# Minibinder substitutions against a Jannaschia DUF4387 domain-containing protein

The target is a DUF4387 domain-containing protein from Jannaschia.

Target sequence: MSELGQIVERIRSKNAGPFWITIDIFCNADGYERVVVIPTEVFAERLRASGLKRFDLPELNVVKISLPRPQIQGSARDRDMHGAALANVLTGMPVL

Starting minibinder: GSEKLSEETLKILRKILLLIAERMVEDAKKKGLDVKDDIKEEILDLWDEIDFGKGGKEFAKEKIKEALKKAKEVKGTENLYNTFIKIIQ

The predicted pose of the binder on its target:
Amino acid sequence: MSELGQIVERIRSKNAGPFWITIDIFCNADGYERVVVIPTEVFAERLRASGLKRFDLPELNVVKISLPRPQIQGSARDRDMHGAALANVLTGMPVL
Amino acid sequence: GSEKLSEETLKILRKILLLIAERMVEDAKKKGLDVKDDIKEEILDLWDEIDFGKGGKEFAKEKIKEALKKAKEVKGTENLYNTFIKIIQ
Repeated sequence: MSELGQIVERIRSKNAGPFWITIDIFCNADGYERVVVIPTEVFAERLRASGLKRFDLPELNVVKISLPRPQIQGSARDRDMHGAALANVLTGMPVL
Repeated sequence: GSEKLSEETLKILRKILLLIAERMVEDAKKKGLDVKDDIKEEILDLWDEIDFGKGGKEFAKEKIKEALKKAKEVKGTENLYNTFIKIIQ
């Protein structure tokens, strides 16, 4: 069993406007074929998020996932899902 | 400044951005330039500005025009760039 970060070239995450976070998973061709078959629900469960927008970008070997920013101020758990940190959450995700 | 773009227009703009990015990466590879991730990141940033930018339509247009100027210099991108600019006007 591998972690996503071992399969892909790079993962980045950042805020996308005031209400969204975007995550880009950069792959080579072999890694892309392994990542693109992962169901969106697996990413949603790992990120503890709903309302994901997913784009599979074979032109770039990128899987792009956007999610609403955690909405609740004052929740310690929602703060731990800060935009820049979500790449790290996905980096450790188990993948067959 | 006008309002939000229709979903149909967004799909077209996203596809144009991807095709521009693909051609720019291919051109950089032929020239031996190690900048593929920079090109991808820039195009993906423009994607986010189209979908989620907070600066309004006019700010997004100017940022995208500025970032795509260099795409016009790459063979095979000129018509894509011009089409993109027409759509966001």

All structures and binding effects described here are computed, not measured.

## p.Leu13Phe + p.Lys30Glu

Q: Leu13 and Lys30, in the binder's first helix, have no lasting target contact. What is the predicted effect of p.Leu13Phe + p.Lys30Glu relative to the starting design?

A: Enhanced binding. Neither new residue engages the target, so contacts do not explain the gain. This mutant becomes the reference, the best design so far.

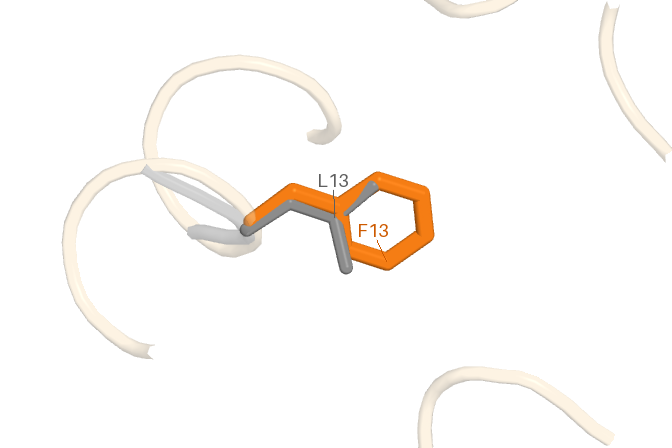
The site of p.Leu13Phe, with the old side chain gray and the new one orange; target residues, blue in close-ups, are too distant to appear. These views use one predicted model apiece and draw its polar contacts as dashes; only those that persist from model to model count as bonds in the text.

## p.Lys36Glu + p.Trp47Ile + p.Phe52His

Q: In the binder's second helix, Lys36 pairs with target Glu9, Trp47 covers target Phe55, Leu57 and Lys64, and Phe52 meets target Ala16, Trp20, Lys53 and Ser66. Is p.Lys36Glu + p.Trp47Ile + p.Phe52His likely to make the binder stickier?

A: No, likely about the same, so the reference stays. Glu36 loses its partner and Ile47 only grazes Lys64. His52 keeps most of the ring's contacts and hydrogen-bonds to Ser66. New salt bridges, from binder Lys15 to target Glu59 and binder Asp37 to target Arg10, may offset the losses.

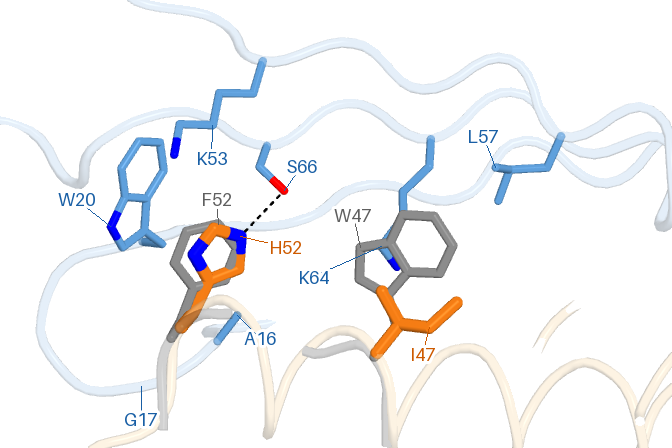
Substitutions p.Phe52His and p.Trp47Ile, with target residues including Trp20, Lys64 and Ser66.

## p.Leu44Met + p.Phe52Leu

Q: Binder Leu44, in the second helix, rests against target Asp24, Phe26 and Val62, while Phe52 lies by target Trp20 and its neighbours. Is p.Leu44Met + p.Phe52Leu predicted to bind more strongly?

A: No, it appears to bind more weakly and is dropped. Met44 trades Val62 for target Leu57 and Lys64, and Leu52 retains only Trp20. Losing the broad aromatic face may be costly, though either substitution could be responsible.

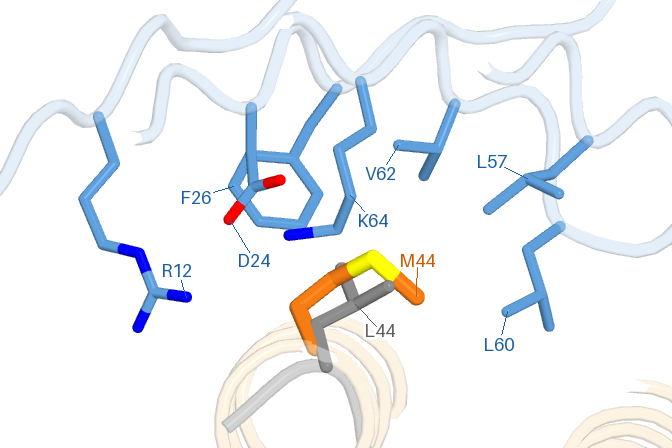
Substitution p.Leu44Met, with target residues including Asp24, Phe26, Leu57 and Val62.

## p.Asp51Leu + p.Phe52Ile

Q: Binder Asp51 brushes target Phe55, next to Phe52 and its patch around target Trp20. Does p.Asp51Leu + p.Phe52Ile improve the modelled fit?

A: No, predicted binding worsens greatly, and the reference stands. No reliable complex emerges, so new contacts cannot be read. Removing both a ring and an acid near target Lys53 may be to blame.

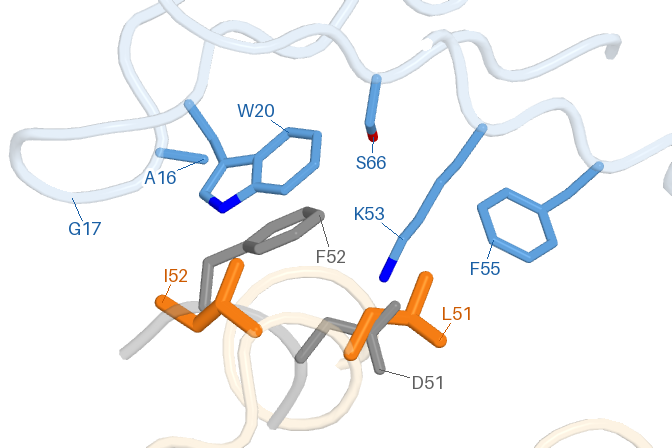
Substitutions p.Phe52Ile and p.Asp51Leu, with target residues including Trp20, Lys53 and Phe55.

## p.Leu18Phe + p.Lys40Arg

Q: Binder Leu18, in the first helix, touches target Leu57 and Leu60. Binder Lys40, in the second, lies along target Phe26 and Leu60 and hydrogen-bonds to the latter's backbone. Is p.Leu18Phe + p.Lys40Arg expected to bind more tightly than the reference?

A: No, far less tightly, and it is discarded. Yet the old contacts survive: Phe18 adds target Glu59, while Arg40 adds a salt bridge to target Glu9 and a hydrogen bond to the backbone of target Cys27. Crowding around Leu60 is conceivable, but the contacts do not account for the loss.

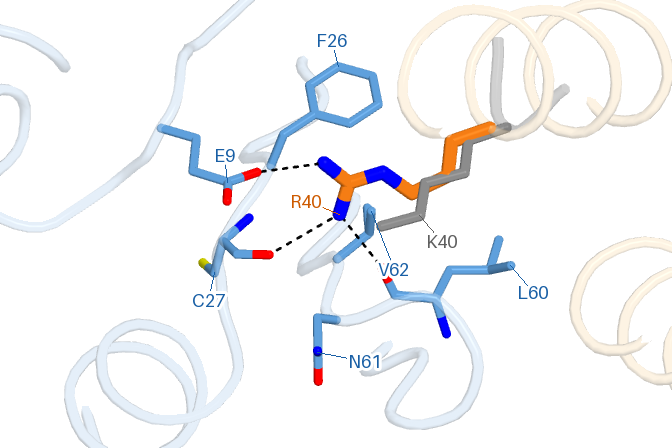
Substitution p.Lys40Arg, with target residues including Glu9, Phe26, Cys27 and Leu60.

## p.Glu22Ile + p.Leu44Gln

Q: Glu22, in the binder's first helix, leans on target Glu59, and Leu44 sits against target Asp24, Phe26 and Val62. Is predicted binding better after p.Glu22Ile + p.Leu44Gln, or not?

A: It is much worse, with no dependable bound arrangement, so neither substitution is kept. A polar amide probably suits the greasy Phe26 and Val62 surface poorly, although Ile22 may contribute.

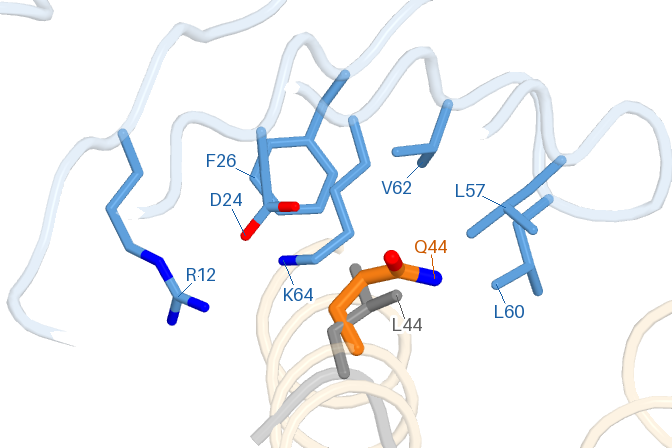
Substitution p.Leu44Gln, with target residues including Asp24, Phe26 and Val62.

## p.Glu41Gln + p.Leu44Lys

Q: Binder Glu41 forms a salt bridge with target Arg10 and touches target Arg12 and Phe26, one helical turn from Leu44, which also meets Phe26. What is the predicted consequence of p.Glu41Gln + p.Leu44Lys?

A: Sharply reduced binding, leaving the reference in place. The complex cannot be modelled with confidence. The pair removes an acid facing arginines and puts a positive charge on a largely nonpolar patch, and either could hurt.

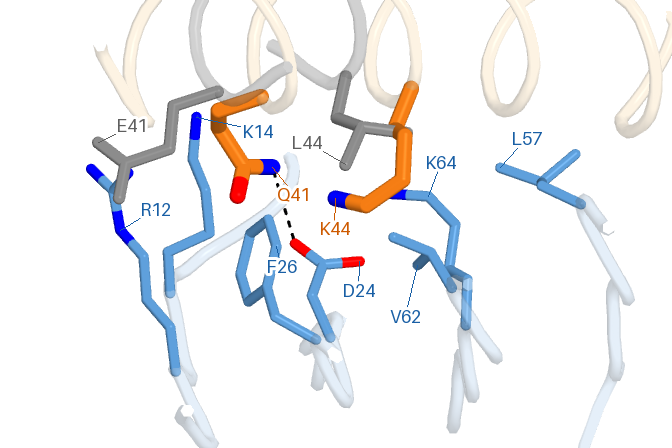
Substitutions p.Leu44Lys and p.Glu41Gln, with target residues including Arg12, Phe26 and Val62.

## p.Val35Leu + p.Trp47Ile + p.Lys54Leu

Q: In the binder's loops, Val35 has no lasting target contact and Lys54 touches target Pro18. Binder Trp47 spans target Phe55, Leu57 and Lys64. Is p.Val35Leu + p.Trp47Ile + p.Lys54Leu likely to be stickier?

A: Yes, likely stickier, and all three enter the reference. Leu35 stays off the target, Ile47 just reaches Lys64, and Leu54 keeps Pro18, plausibly a good partner for a nonpolar side chain. Binder Phe52 gains target Phe55, and binder Lys15 pairs with target Glu59. The credit cannot be divided, but the tryptophan seems dispensable.

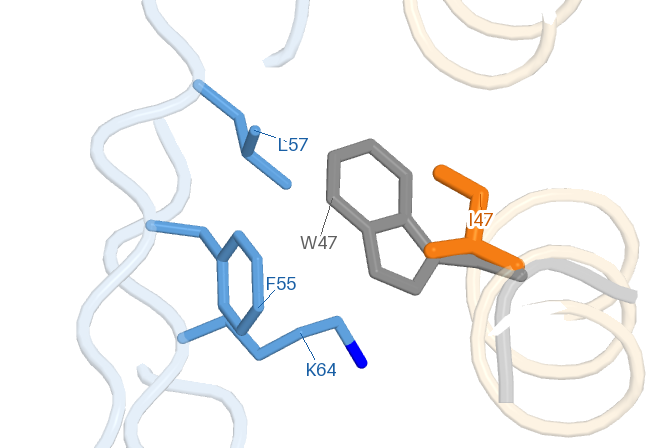
Substitution p.Trp47Ile, with target Phe55, Leu57 and Lys64.

## p.Asp51Glu + p.Phe52His + p.Val74Ile

Q: Binder Asp51 skims target Phe55, Phe52 now contacts target Ala16, Trp20, Lys53, Phe55 and Ser66, and loop residue Val74 has no steady partner. Is p.Asp51Glu + p.Phe52His + p.Val74Ile predicted to bind more strongly?

A: No, it appears far weaker and is set aside. Glu51 pairs with Lys53 and rests on Phe55, while Ile74 stays clear. His52 hydrogen-bonds to Ser66 but gives up Lys53 and Phe55. Salt bridges from binder Lys15 and Lys36 to target Glu59 and Glu9 also vanish. Histidine was tolerated earlier, so any cost it carries probably depends on its surroundings.

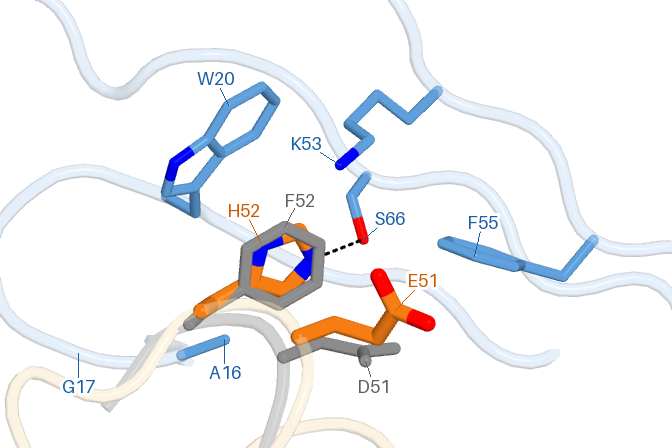
Substitutions p.Phe52His and p.Asp51Glu, with target residues including Trp20, Lys53, Phe55 and Ser66.

## p.Asp37Glu + p.Phe52His

Q: Binder Asp37, in the second helix, sits near the like-charged target Glu9, and Phe52 spans the patch from target Trp20 to Phe55. Does p.Asp37Glu + p.Phe52His improve the modelled interface?

A: No, predicted binding worsens greatly, and the reference is unchanged. Glu37 pairs with target Arg10 but remains near Glu9. His52 again loses target Lys53 and Phe55, and the same two lysine salt bridges disappear. The repetition suggests that histidine fits this reference poorly.

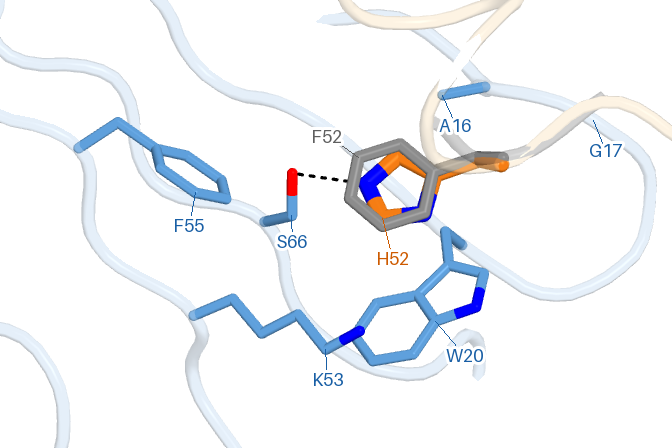
Substitution p.Phe52His, with target residues including Ala16, Trp20, Phe55 and Ser66.

## p.Asp51Glu + p.Ala71Met

Q: Binder Asp51 makes only glancing contact with target Phe55, and Ala71, in the third helix, has no steady contact. Is p.Asp51Glu + p.Ala71Met expected to bind more tightly?

A: Yes, more tightly, and both are carried forward. Glu51 forms a salt bridge with target Lys53 and lies against Phe55, as its extra methylene might allow. Met71 stays off the target but could help indirectly. Glu51 made the same contacts in the much poorer mutant with His52, so they alone guarantee nothing.

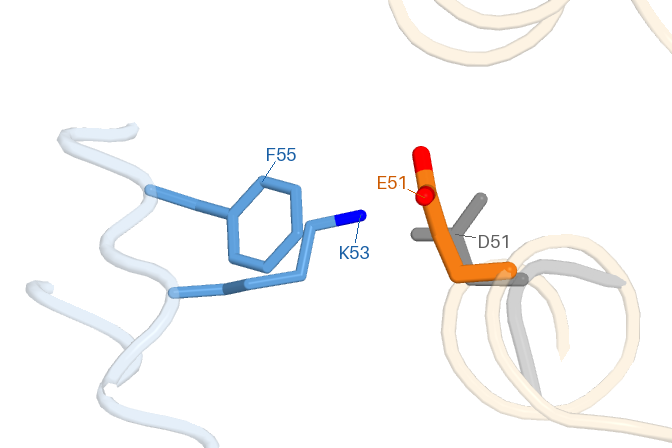
Substitution p.Asp51Glu, with target Lys53 and Phe55.

## p.Met24Gln

Q: Met24, in the binder's first helix, has no lasting target contact. Is predicted binding better after p.Met24Gln, or not?

A: It is worse, so methionine stays. Gln24 does not engage the target either. The polar side chain may weaken the binder's own packing, an effect that target contacts cannot show.

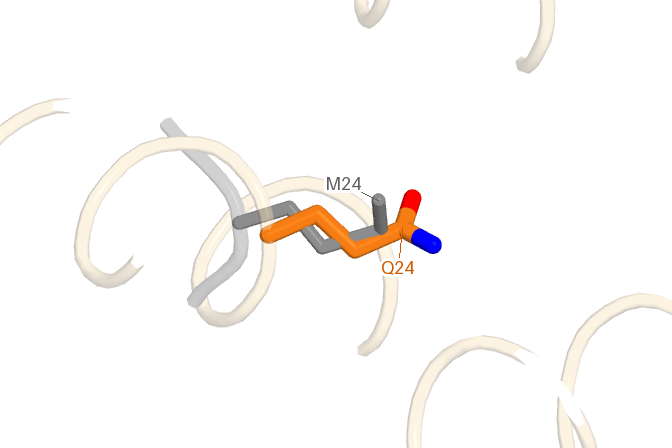
The site of p.Met24Gln, with no target residue near enough to draw.

## p.Leu33Glu + p.Phe52Ile

Q: Binder loop residue Leu33 has no steady target partner, while Phe52 meets target Ala16, Trp20, Lys53, Phe55 and Ser66. What does p.Leu33Glu + p.Phe52Ile do to predicted binding?

A: It reduces it greatly, and the mutant is dropped. Glu33 stays off the target, and Ile52 holds only Trp20. Binder Arg14, Lys15 and Leu18 also lose target Phe55, Glu59 and Leu60, respectively. Like leucine, isoleucine seems unable to replace the ring, though Glu33 may share the blame.

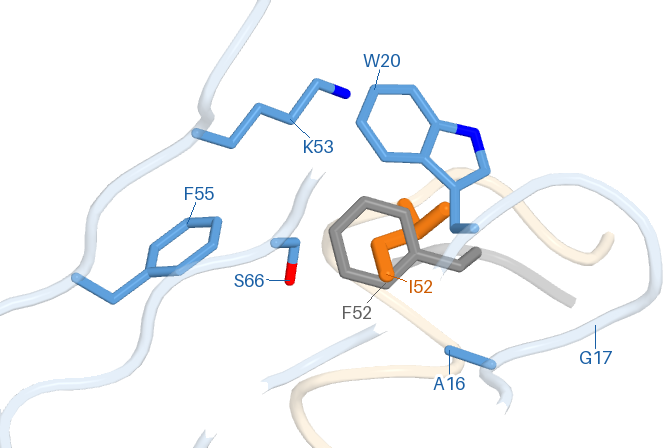
Substitution p.Phe52Ile, with target residues including Ala16, Trp20 and Phe55.

## p.Ile43Val

Q: Ile43, in the binder's second helix, has no lasting target contact. Is p.Ile43Val likely to make the binder stickier?

A: No, likely far less sticky, so isoleucine remains. Val43 touches target Leu60 and binder Ile47 settles against target Lys64, which does not explain the loss. The missing methyl group may have supported the binder's core.

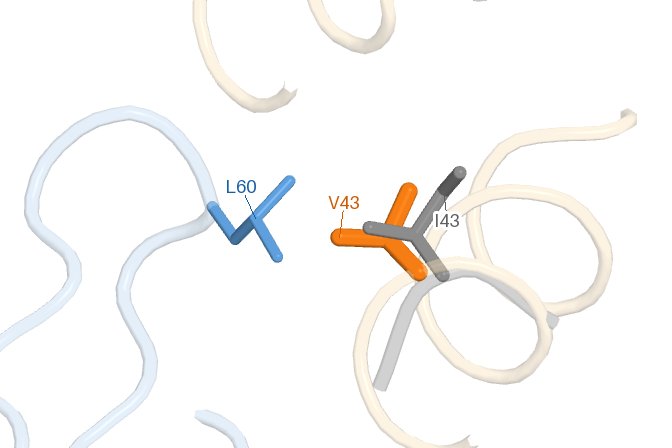
Substitution p.Ile43Val, with target Leu60.

## p.Val25Ile

Q: Val25, in the binder's first helix, makes no steady target contact. Is p.Val25Ile predicted to bind more strongly?

A: Yes, it appears stronger and becomes the reference. Ile25 lightly touches target Leu60. Its extra methyl group may fill a small nonpolar gap, though so faint a contact is only a partial explanation.

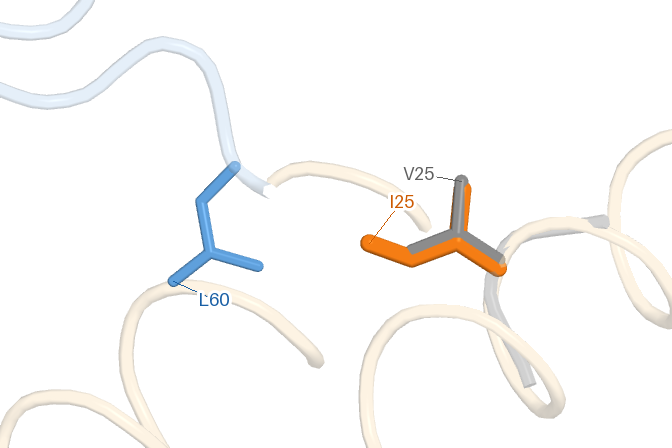
Substitution p.Val25Ile, with target Leu60.

## p.Glu41Asp + p.Leu54Phe

Q: Binder Glu41 pairs with target Arg10 and touches target Arg12 and Phe26, while binder Leu54 rests on target Pro18. Does p.Glu41Asp + p.Leu54Phe improve the modelled fit?

A: No, predicted binding is essentially unchanged, and the reference stays. Asp41 pairs with both arginines but loses Phe26, and Phe54 adds target Phe19. Binder Lys36 and Asp37 gain salt bridges to target Glu9 and Arg10. Both positions appear to tolerate these substitutions, without a net gain.

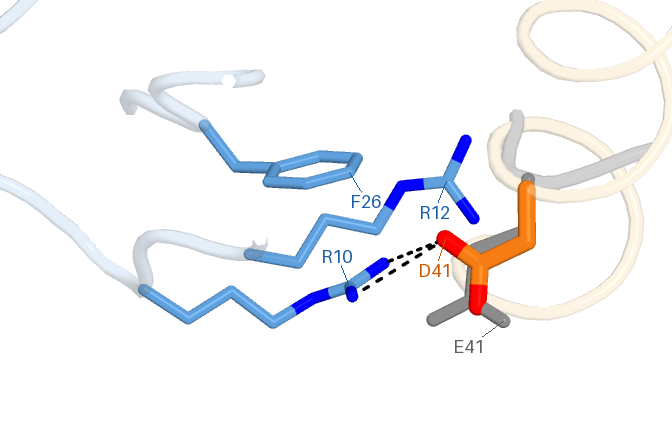
Substitution p.Glu41Asp, with target Arg10, Arg12 and Phe26.

## The resulting design and the target's preferences

The best design carries p.Leu13Phe + p.Val25Ile + p.Lys30Glu + p.Val35Leu + p.Trp47Ile + p.Asp51Glu + p.Lys54Leu + p.Ala71Met. It is predicted to bind far better than the start, with a confidently modelled interface.

Final sequence: GSEKLSEETLKIFRKILLLIAERMIEDAKEKGLDLKDDIKEEILDLIDEIEFGLGGKEFAKEKIKEALKKMKEVKGTENLYNTFIKIIQ

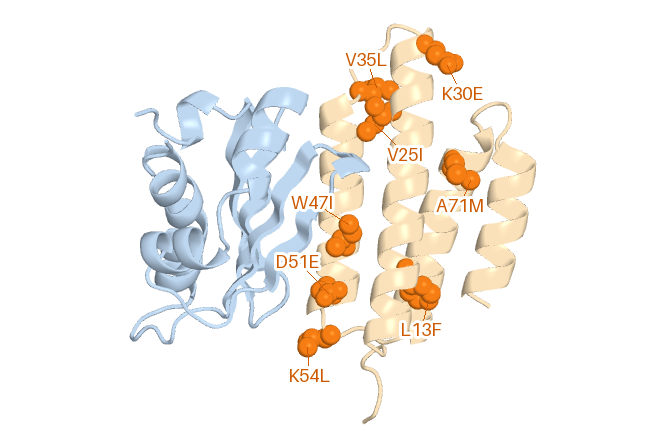
The final complex, with the target pale blue, the binder pale orange and the side chains that differ from the start as orange spheres.

The predictions favor an interface carried mainly by the binder's second helix, with Leu44 against target Phe26, Leu60 and Val62, and Phe52 across the patch around target Trp20 and Phe55. Binder Leu18 and Lys40 flank target Leu60, and nonpolar Leu54 meets target Pro18.

Acidic side chains match the target's basic ones: binder Glu41 pairs with Arg10, Asp45 with Arg12 and Lys14, Asp48 with Lys14 and Lys64, and Glu51 with Lys53. Asp45 and Asp48 were never varied, so their importance is inferred from contacts. With charges reversed, binder Lys15 pairs with target Glu59.

The predictions disfavor polar or charged residues at binder position 44, aliphatic ones at 52, histidine there in most combinations, and enlarging 18 and 40 together, although all these lessons come from combined substitutions. Single substitutions favor isoleucine over valine at 25 and 43, and methionine over glutamine at 24. Side chains with little or no target contact can therefore matter, and extra contacts alone do not ensure better predicted binding.